# Fitting an antibody to a zinc ribbon protein

How can one binder suit both oily and charged side chains? The site on this target, a zinc ribbon domain-containing protein from Bacteroidota, is mostly beta strand and mixes the two. Hydrophobic groups gain from being covered, whereas charges and backbone groups need new partners when they lose their water. All structures and binding changes here are a model's predictions, not observations.

Target sequence: MAEIPENNCPKCNKPTLSPYAKQCRYCGYSWHHLCVAQFKLNHVLQITVRKFFLIGQIIEGEIKEGQRIDLRMLGLNKKPKIEAIEFALYRQDKKAWEEIALGTDILTEDEKQYLKKIDLPKIIEIIS

Starting antibody Fv: VH: EVQLVESGGGLVQPGGSLRLSCAASGFTFSSYGMHWVRQATGKGLEWVSGINVLGQTEYPDSVKGRFTISRENAKNSLYLQMNSLRAGDTAVYYCARDHQEFGAWNGGMDVWGQGTTVTVSS VL: DIQMTQSPSTLSASVGDRVTITCRASQSVNNYFAWYQQKPGKAPKLLIYKASNLHSGVPSRFSGSGSGTEFTLTISSLQPDDFATYYCKQYRYDDTFGQGTKVEIK

Predicted complex (target, then binder):
Amino acid sequence: MAEIPENNCPKCNKPTLSPYAKQCRYCGYSWHHLCVAQFKLNHVLQITVRKFFLIGQIIEGEIKEGQRIDLRMLGLNKKPKIEAIEFALYRQDKKAWEEIALGTDILTEDEKQYLKKIDLPKIIEIIS
Amino acid sequence: EVQLVESGGGLVQPGGSLRLSCAASGFTFSSYGMHWVRQATGKGLEWVSGINVLGQTEYPDSVKGRFTISRENAKNSLYLQMNSLRAGDTAVYYCARDHQEFGAWNGGMDVWGQGTTVTVSS
Amino acid sequence: DIQMTQSPSTLSASVGDRVTITCRASQSVNNYFAWYQQKPGKAPKLLIYKASNLHSGVPSRFSGSGSGTEFTLTISSLQPDDFATYYCKQYRYDDTFGQGTKVEIK
């Protein structure tokens, strides 16, 4: 069962009306600048000797290690840090393309199983 | 110890069917792609099927429609169902693990079994 | 289908020789390319993946180079254990092996 995502104003800590809000209705603070990229999440994968990877494509912006993946739009109240950025070759029906793999460390086994079962693709945000 | 052991080879008549199995041990099977590769006596290697960690399958035109790769991750087992067999399918069949720094489909067959022999003869 | 052409088909060499095997792909495979060694009656062994990365446990006398359509396997000083057949393989698309290069004692 998906969590109800928390999204409080980073300045005054009062709640917003949705996980998507980027401006506080109480103090007026805006945090649109914290979103640095949009990432189309296509699938997730655990690699045994490495990390749990979120695999997809950059739709807009640029991504760097150390930024955070905002999972609140998927129903998880977590923002795991990007610990690795790698390329994965994907091929099907005589075609080939590369996707971007974002490695993370802090997800629990239950959270990983949740992400494996949700309907994808989804667009999520990368934040500073 | 990482191991792959093929079984199920044998003599079969043209038009017949045969099912090969590959038992995997010593590694997390579900985290790796798997392949079947064959080699006729005195000939080179020919890739005949692959299945990635997402369960997506691929086949060359020479076997597409006749061969079906599948896996049972709970049993650490890979399978190849071969139908409508022809004399040209006579070969040693190897299963191979896909050597990856990442779990998407990326050939790099780092562990191979010893092979099982399929002979298609009338 | 992509075609992989190895040359030479057979190579005679002495221990200590520098050996070079080439492989040409009919279209670009970037660096999704590997080299394998096979001895009679045995399964192949991976030598090189991603065109130039030495697989774990492979002696440093082996090296791979190239990208796109032309690739080279080099053995800097041939040893007795290196007499074998070598196969290239591309894996950008449906895995395709070359026909092999047999390295024989001169």
């Amino acid at each position: 069962m998906a969590e109800i995502p928390e999204n409080n104003c980073p300045k005054c800590n009062k709640p917003t009306l949705s996980p998507y809000a980027k401006q506080c209705r109480y103090c007026g603070y805006s945090w649109h600048h914290l979103c640095v990229a949009q990432f189309k999440l296509n699938h997730v994968l655990q690699i045994t000797v490495r990390k749990f990877f979120l695999i997809g494509q950059i739709i807009e912006g640029e991504i760097k290690e150390g930024q955070r993946i905002d999972l609140r739009m998927l129903g998880l109240n977590k923002k795991p840090k990007i610990e690795a950025i790698e390329f994965a070759l994907y091929r099907q029906d005589k075609k080939a393309w590369e996707e971007i793999a974002l490695g993370t460390d802090i997800l629990t086994e239950d959270e990983k199983q949740y992400l494996k079962k949700i309907d994808l693709p989804k667009i999520i945000e990368i934040i500073s | 110890e990482v191991q792959l052991v093929e079984s199920g080879g044998g003599l079969v008549q043209p038009g017949g069917s045969l099912r090969l199995s590959c038992a995997a041990s010593g590694f997390t099977f579900s985290s790796y792609g798997m392949h079947w590769v064959r080699q006729a006596t005195g000939k080179g290697l020919e890739w005949v099927s692959g299945i990635n960690v997402l369960g997506q399958t691929e086949y060359p035109d020479s076997v597409k429609g006749r061969f079906t790769i599948s896996r049972e991750n709970a049993k650490n087992s890979l399978y190849l169902q071969m139908n409508s067999l022809r004399a040209g399918d006579t070969a040693v069949y190897y299963c191979a693990r896909d050597h990856q720094e990442f779990g998407a489909w990326n050939g790099g067959m780092d562990v191979w079994g010893q092979g099982t022999t399929v002979t298609v003869s009338s | 289908d992509i075609q992989m052409t190895q040359s030479p088909s057979t190579l005679s060499a002495s221990v200590g020789d520098r050996v070079t095997i080439t492989c040409r792909a009919s279209q670009s495979v970037n660096n999704y390319f590997a080299w394998y060694q096979q001895k009679p009656g045995k399964a192949p062994k991976l030598l090189i993946y991603k065109a130039s990365n030495l697989h774990s446990g492979v002696p440093s006398r082996f090296s791979g180079s190239g990208s796109g359509t032309e690739f080279t396997l080099t053995i800097s000083s041939l040893q007795p254990d290196d007499f074998a057949t070598y196969y290239c393989k591309q894996y950008r698309y449906d895995d395709t092996f070359g026909q092999g290069t047999k390295v024989e004692i001169k």

Numbering is sequential along each chain. H: and L: mark the antibody's heavy and light chains, and target residues have no prefix. Each variant is built from and compared with the working design, the best so far.

## H:Glu58 to Trp and H:Trp105 to Tyr

What happens when two neighbours of Arg91 change together? Both pack against it; H:Glu58 also forms a salt bridge with it, and H:Trp105 makes a backbone hydrogen bond with Leu89.

Computed binding goes down, and the starting antibody remains the working design. The model cannot place this variant reliably. Losing the salt bridge may matter, but this pair alone cannot show which mutation is responsible.

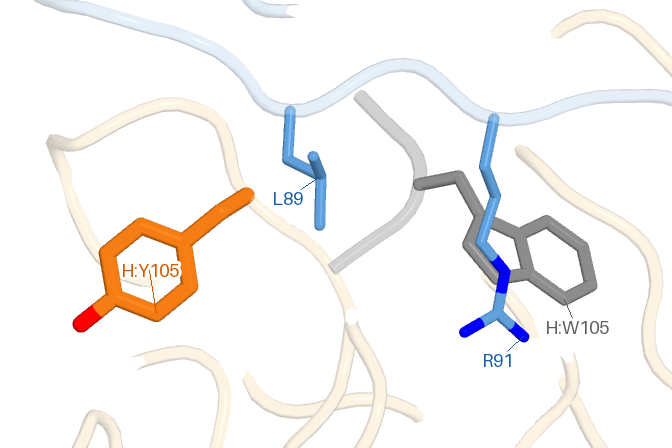
H:Trp105 to Tyr near Leu89 and Arg91, overlaid on the earlier pose, with the old side chain gray, the new orange and target residues blue. Only one of the repeated predictions is pictured each time, with dashes for its possible hydrogen bonds; a bond that most other predictions lack is treated as absent in the text.

## H:Asn106 to Leu

What does a hydrophobic side chain do here in CDR-H3? H:Asn106 only grazes Ala88 and Leu89.

Predicted affinity holds steady, so the mutation is not kept. The leucine merely brushes Leu89, probably burying little surface. H:Trp105 gains packing on Tyr90 but loses its backbone bond to Leu89, and H:Phe102 leaves Ala101.

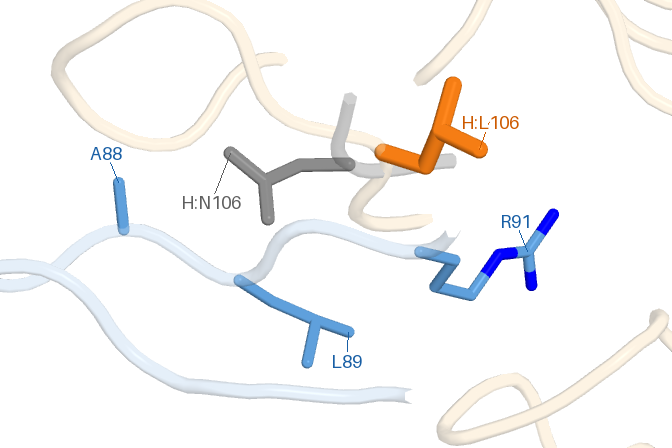
H:Asn106 to Leu, with Ala88, Leu89 and Arg91.

## H:Thr28 to Asn

How does an amide compare with threonine in CDR-H1? H:Thr28 rests against Thr48, in a target loop.

The two are level by the score, and threonine stays. Asparagine hardly reaches Thr48, which suggests that the original packing contributes little.

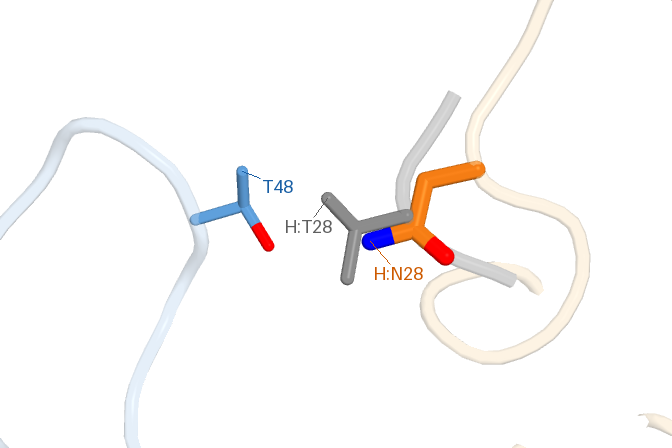
H:Thr28 to Asn, beside Thr48.

## L:Tyr93 to His

Does ring size matter here in CDR-L3? L:Tyr93 packs on Ala96 and makes a backbone hydrogen bond to Arg91.

Computed binding barely moves, and the variant is set aside. Histidine has no lasting target contact, but L:Asp94 picks up a backbone bond to Arg91, perhaps compensating.

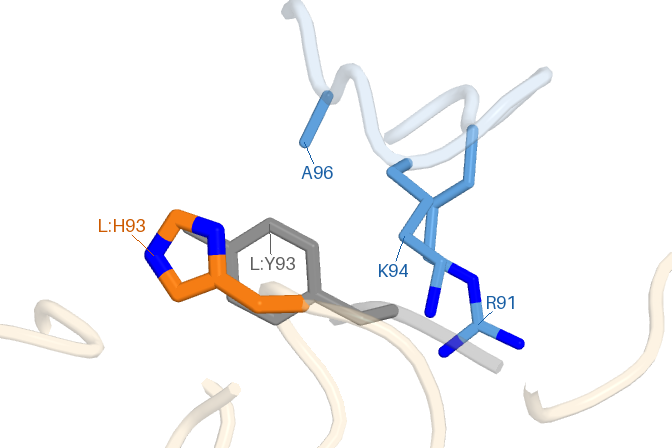
L:Tyr93 to His, with Arg91, Lys94 and Ala96.

## H:Glu58 to Trp

What does this CDR-H2 mutation do alone? The glutamate lies against Arg91 and pairs with its charge.

Predicted affinity falls, so glutamate is retained. Again no reliable pose emerges. Tryptophan can stack on arginine but cannot balance its charge, and its bulk may be awkward here. This mutation could by itself account for the earlier pair's decline.

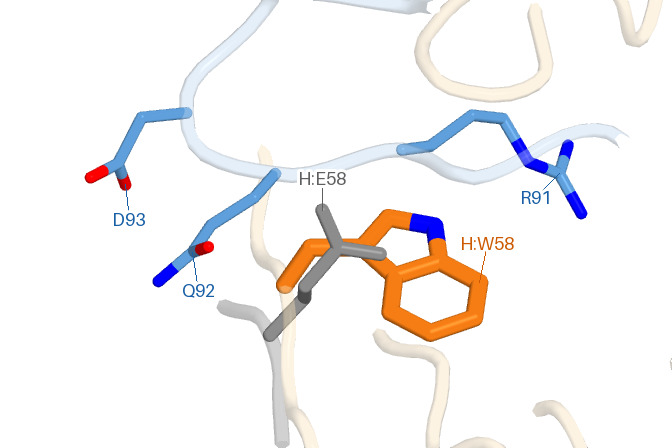
H:Glu58 to Trp, with Arg91, Gln92 and Asp93.

## H:Tyr59 to Leu

Does the next position need its ring? H:Tyr59 has only a glancing contact with Lys94.

Computed binding is much the same, and the working design stands. H:Leu59 makes a backbone hydrogen bond to Lys94, but a bond to such an exposed loop may offer little that water does not.

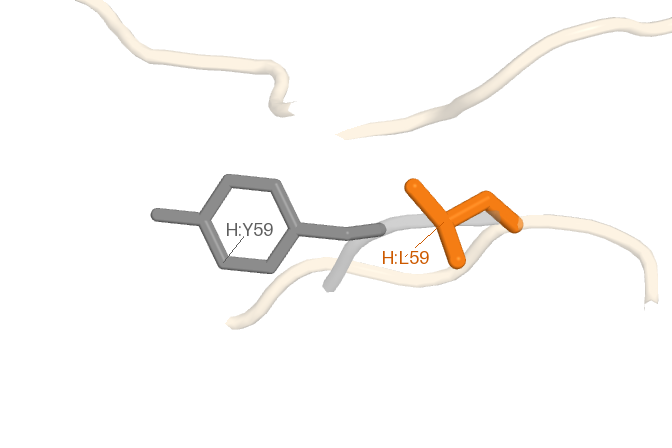
H:Tyr59 to Leu, with no target residue close enough to draw.

## H:Gly103 to Lys

What follows from putting a long side chain on this CDR-H3 position? H:Gly103 scarcely meets Leu45.

The variant ties by the score and is not carried forward. Lysine packs on Leu45, so there is room, though lost backbone freedom or a charge near an oily surface may offset the contact.

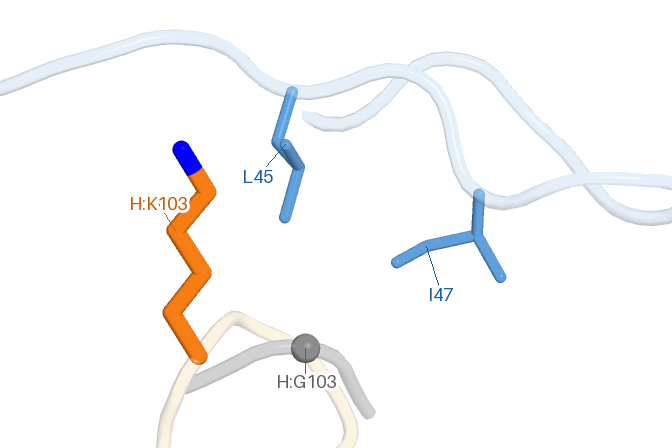
H:Gly103 to Lys, near Leu45 and Ile47.

## L:Tyr93 to Ile

How does a branched side chain compare with the ring? L:Tyr93 contacts Ala96 and, through its backbone, Arg91.

Predicted affinity is essentially unchanged, and tyrosine stays. Isoleucine packs on Lys94 instead, while L:Asp94 again supplies a backbone bond to Arg91. The loop seems able to trade one contact for another.

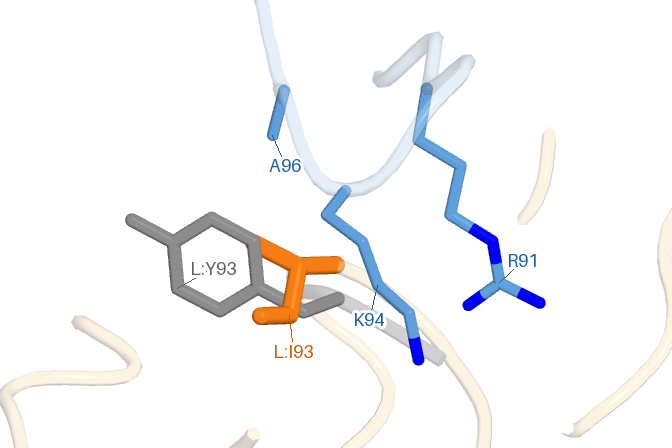
L:Tyr93 to Ile, with Arg91, Lys94 and Ala96.

## H:Leu54 to Ser

What if this CDR-H2 residue becomes small and polar? H:Leu54 leans on His43.

Computed binding stays level, so the mutation is dropped. Serine keeps no steady contact, and H:Val53 comes away from Leu45. Neither of the lost contacts appears to carry much weight.

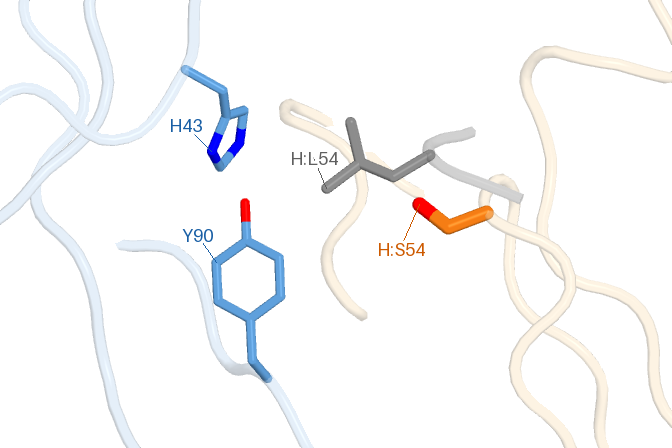
H:Leu54 to Ser, with His43 and Tyr90.

## H:Gly103 to Val and H:Trp105 to Tyr

What comes of redistributing bulk in CDR-H3? H:Gly103 skims Leu45, while H:Trp105 packs on Arg91 and bonds to the Leu89 backbone.

Predicted affinity shows no clear change, and neither mutation is kept. Valine reaches Ile47 and Phe53, and tyrosine lies on Ala88 and Leu89. Meanwhile H:Val53 leaves Leu45 and H:Ala104 leaves Ala88, so gains and losses may cancel.

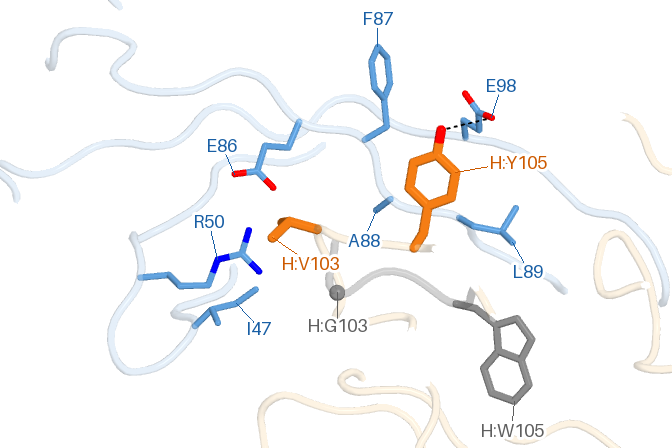
H:Gly103 to Val and H:Trp105 to Tyr, with the old binder overlaid on the new pose, near Ile47, Ala88 and Leu89.

## H:Ser31 to Glu and L:Tyr93 to Trp

How do larger residues fare at opposite ends of the site? H:Ser31 hydrogen-bonds to Thr48, and L:Tyr93 touches Ala96 and Arg91.

Computed binding goes up, and this variant becomes the working design. Glutamate packs on Ile47 and Thr48 and hydrogen-bonds to both the side chain and backbone of Thr48. Tryptophan covers Ala96, L:Asp94 takes over the backbone bond to Arg91, and H:Ala104 loses Ala88. Glutamate's reach and two acceptor oxygens plausibly suit the Thr48 loop, but neither mutation is tested alone.

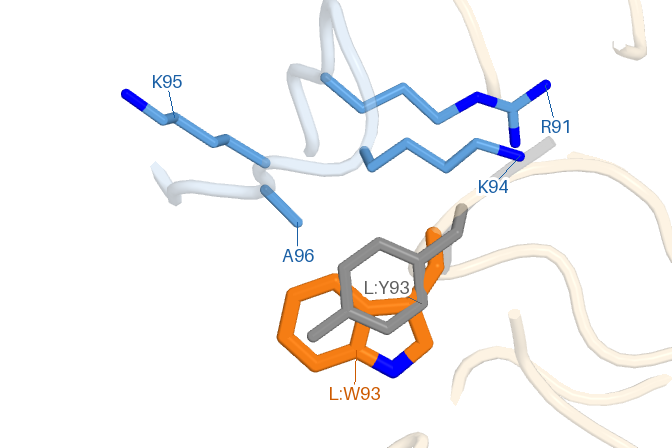
L:Tyr93 to Trp, with Arg91, Lys94, Lys95 and Ala96.

## H:Val53 to Tyr

What does an aromatic residue do here in CDR-H2? H:Val53 packs on Leu45.

Predicted affinity rises, and the tyrosine joins the working design. It keeps the Leu45 contact and adds a hydrogen bond to Tyr90, while H:Ala104 gains a backbone bond with Leu89. A ring tipped with a hydroxyl probably suits this spot because it serves both a hydrophobic and a polar neighbour.

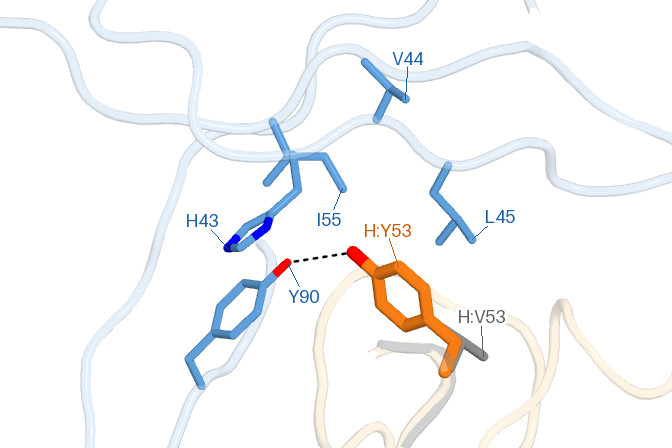
H:Val53 to Tyr, with His43, Val44, Leu45, Ile55 and Tyr90.

## H:Phe102 to Gln

How does the hydrophobic patch respond to a polar residue? H:Phe102 sits against Ile47, Phe53, Glu86, Ala88 and Ala101.

Computed binding is about the same, and phenylalanine is retained. Glutamine only brushes Arg50 and Glu86, and the pose shifts. H:Gln100 leaves Ile47, and H:Ala104 loses Leu89 and Tyr90. However, H:Trp105 moves onto Leu45, Ile47 and Phe53, so one aromatic residue apparently substitutes for another.

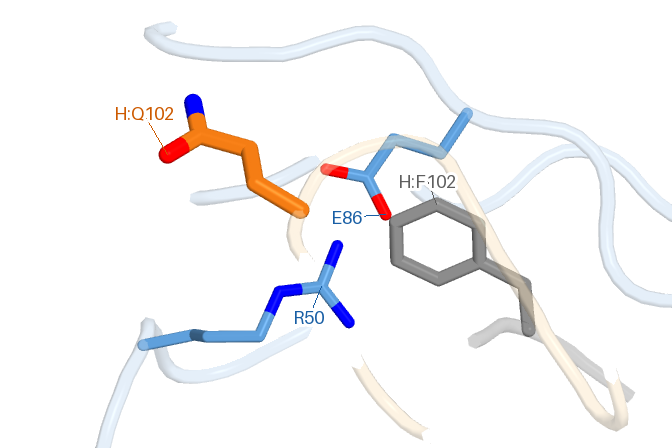
H:Phe102 to Gln near Arg50 and Glu86, with the old binder overlaid on the new pose.

## H:Tyr53 to Met and H:Glu58 to Trp

What if CDR-H2 becomes more hydrophobic at two positions? H:Tyr53 contacts Leu45 and Tyr90, and H:Glu58 pairs with Arg91.

The variant is far inferior by the score and is discarded. Methionine still packs on Leu45 and tryptophan on Arg91, but the Tyr90 hydrogen bond and the salt bridge vanish, as does the H:Ala104 bond to Leu89. H:Gln56 gains a bond to Gln92, while H:Lys64 nears the like-charged Lys94. Packing seems a poor substitute for the lost polar pairs, though each mutation's share is unknown.

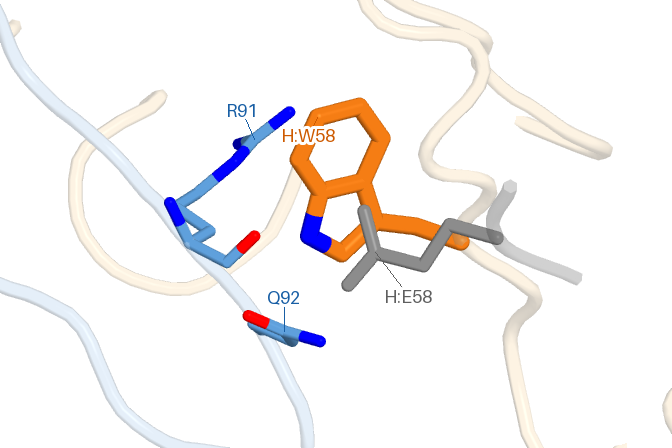
H:Glu58 to Trp, with Arg91 and Gln92.

## H:Tyr53 to Val and L:Asp94 to Glu

What results from restoring valine while lengthening an acid in CDR-L3? H:Tyr53 spans Leu45 and Tyr90, and L:Asp94 bonds to Arg91 through its backbone.

Predicted affinity falls, leaving the working design as it is. Valine keeps only Leu45. Glutamate forms a salt bridge with Lys94, but H:Lys64 also approaches that lysine, and hydrogen bonds to Leu89 and Arg91 rearrange. Given the earlier comparison at H:53, losing tyrosine is a likely cause; the glutamate's own effect is unresolved.

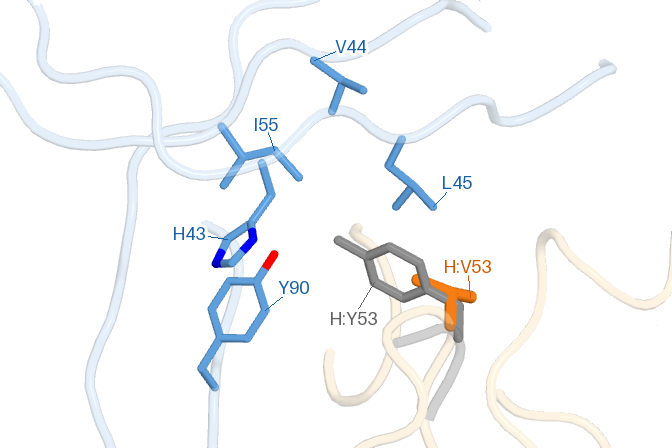
H:Tyr53 to Val, with Leu45, Tyr90 and neighbouring residues.

## H:Ala104 to Gly

How much does one methyl group matter? H:Ala104 packs on Tyr90 and shares a backbone hydrogen bond with Leu89.

Computed binding hardly changes, and alanine stays. Glycine barely meets Leu89, and H:Trp105 loses a bond to the Arg91 backbone. A new backbone bond from H:Glu101 to Arg50 may make up the difference.

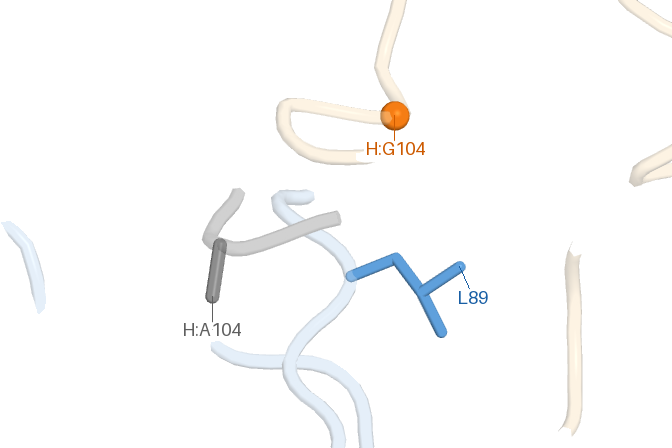
H:Ala104 to Gly near Leu89, with the old binder overlaid on the new pose.

## L:Tyr91 to Leu

What does the side chain contribute here in CDR-L3? L:Tyr91 engages Arg91 through a backbone hydrogen bond.

The variant is superior by the score and becomes the working design. Leucine preserves that bond, while H:Phe102 withdraws from Ile47, Phe53 and Ala101. These contacts do not explain the gain, though a smaller side chain might let CDR-H3 settle differently.

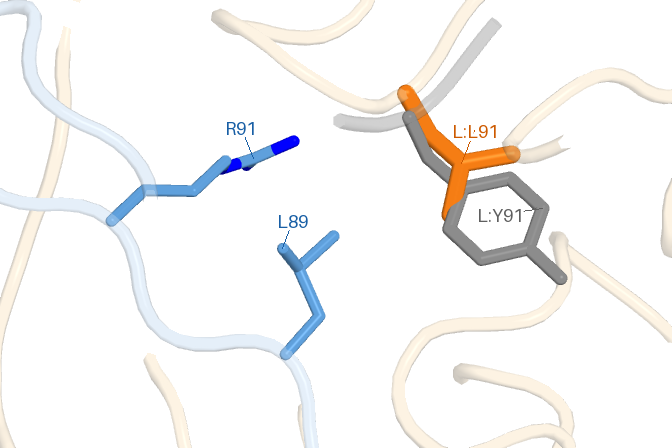
L:Tyr91 to Leu, with Leu89 and Arg91.

## What does this target want from a binder?

The best design overall combines H:Ser31 to Glu, H:Val53 to Tyr, L:Tyr91 to Leu and L:Tyr93 to Trp. Its predicted affinity is far above that of the starting antibody, and its modelled interface is moderately confident.

Final sequence: VH: EVQLVESGGGLVQPGGSLRLSCAASGFTFSEYGMHWVRQATGKGLEWVSGINYLGQTEYPDSVKGRFTISRENAKNSLYLQMNSLRAGDTAVYYCARDHQEFGAWNGGMDVWGQGTTVTVSS VL: DIQMTQSPSTLSASVGDRVTITCRASQSVNNYFAWYQQKPGKAPKLLIYKASNLHSGVPSRFSGSGSGTEFTLTISSLQPDDFATYYCKQLRWDDTFGQGTKVEIK

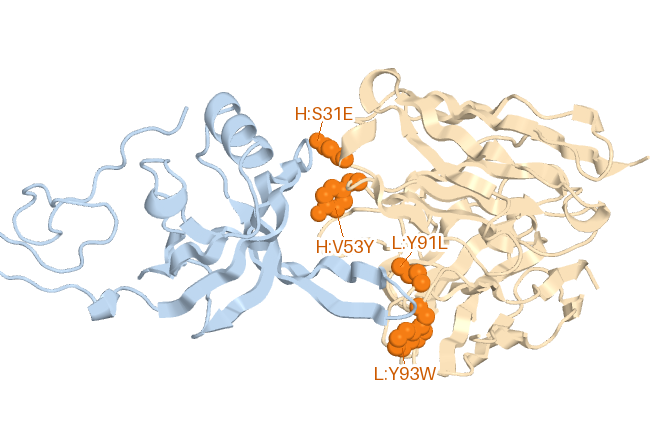
The final complex, with the target pale blue, the binder pale orange and side chains that differ from the start as orange spheres.

The predictions favor surrounding Arg91 with polar partners: acids at H:58 and L:95, and the backbones of L:91 and L:94. They favor tyrosine at H:53, joining Leu45 to Tyr90, and leucine over tyrosine at L:91. Glutamate at H:31, bonding to Thr48, and tryptophan at L:93, covering Ala96, are supported as a pair. L:Tyr32 holds Leu89 and Glu98 but is never varied.

The patch around Ile47, Phe53 and Ala88 appears to want a large aromatic side chain from CDR-H3. H:Phe102 provides it at first, and H:Trp105 in the final model, where it also hydrogen-bonds to Glu86. The substitutions tried at H:28, H:54, H:59, H:103, H:104 and H:106 make little difference. Above all, the predictions argue against replacing the acid at H:58 with tryptophan, or giving up the H:53 tyrosine for a side chain that can only pack.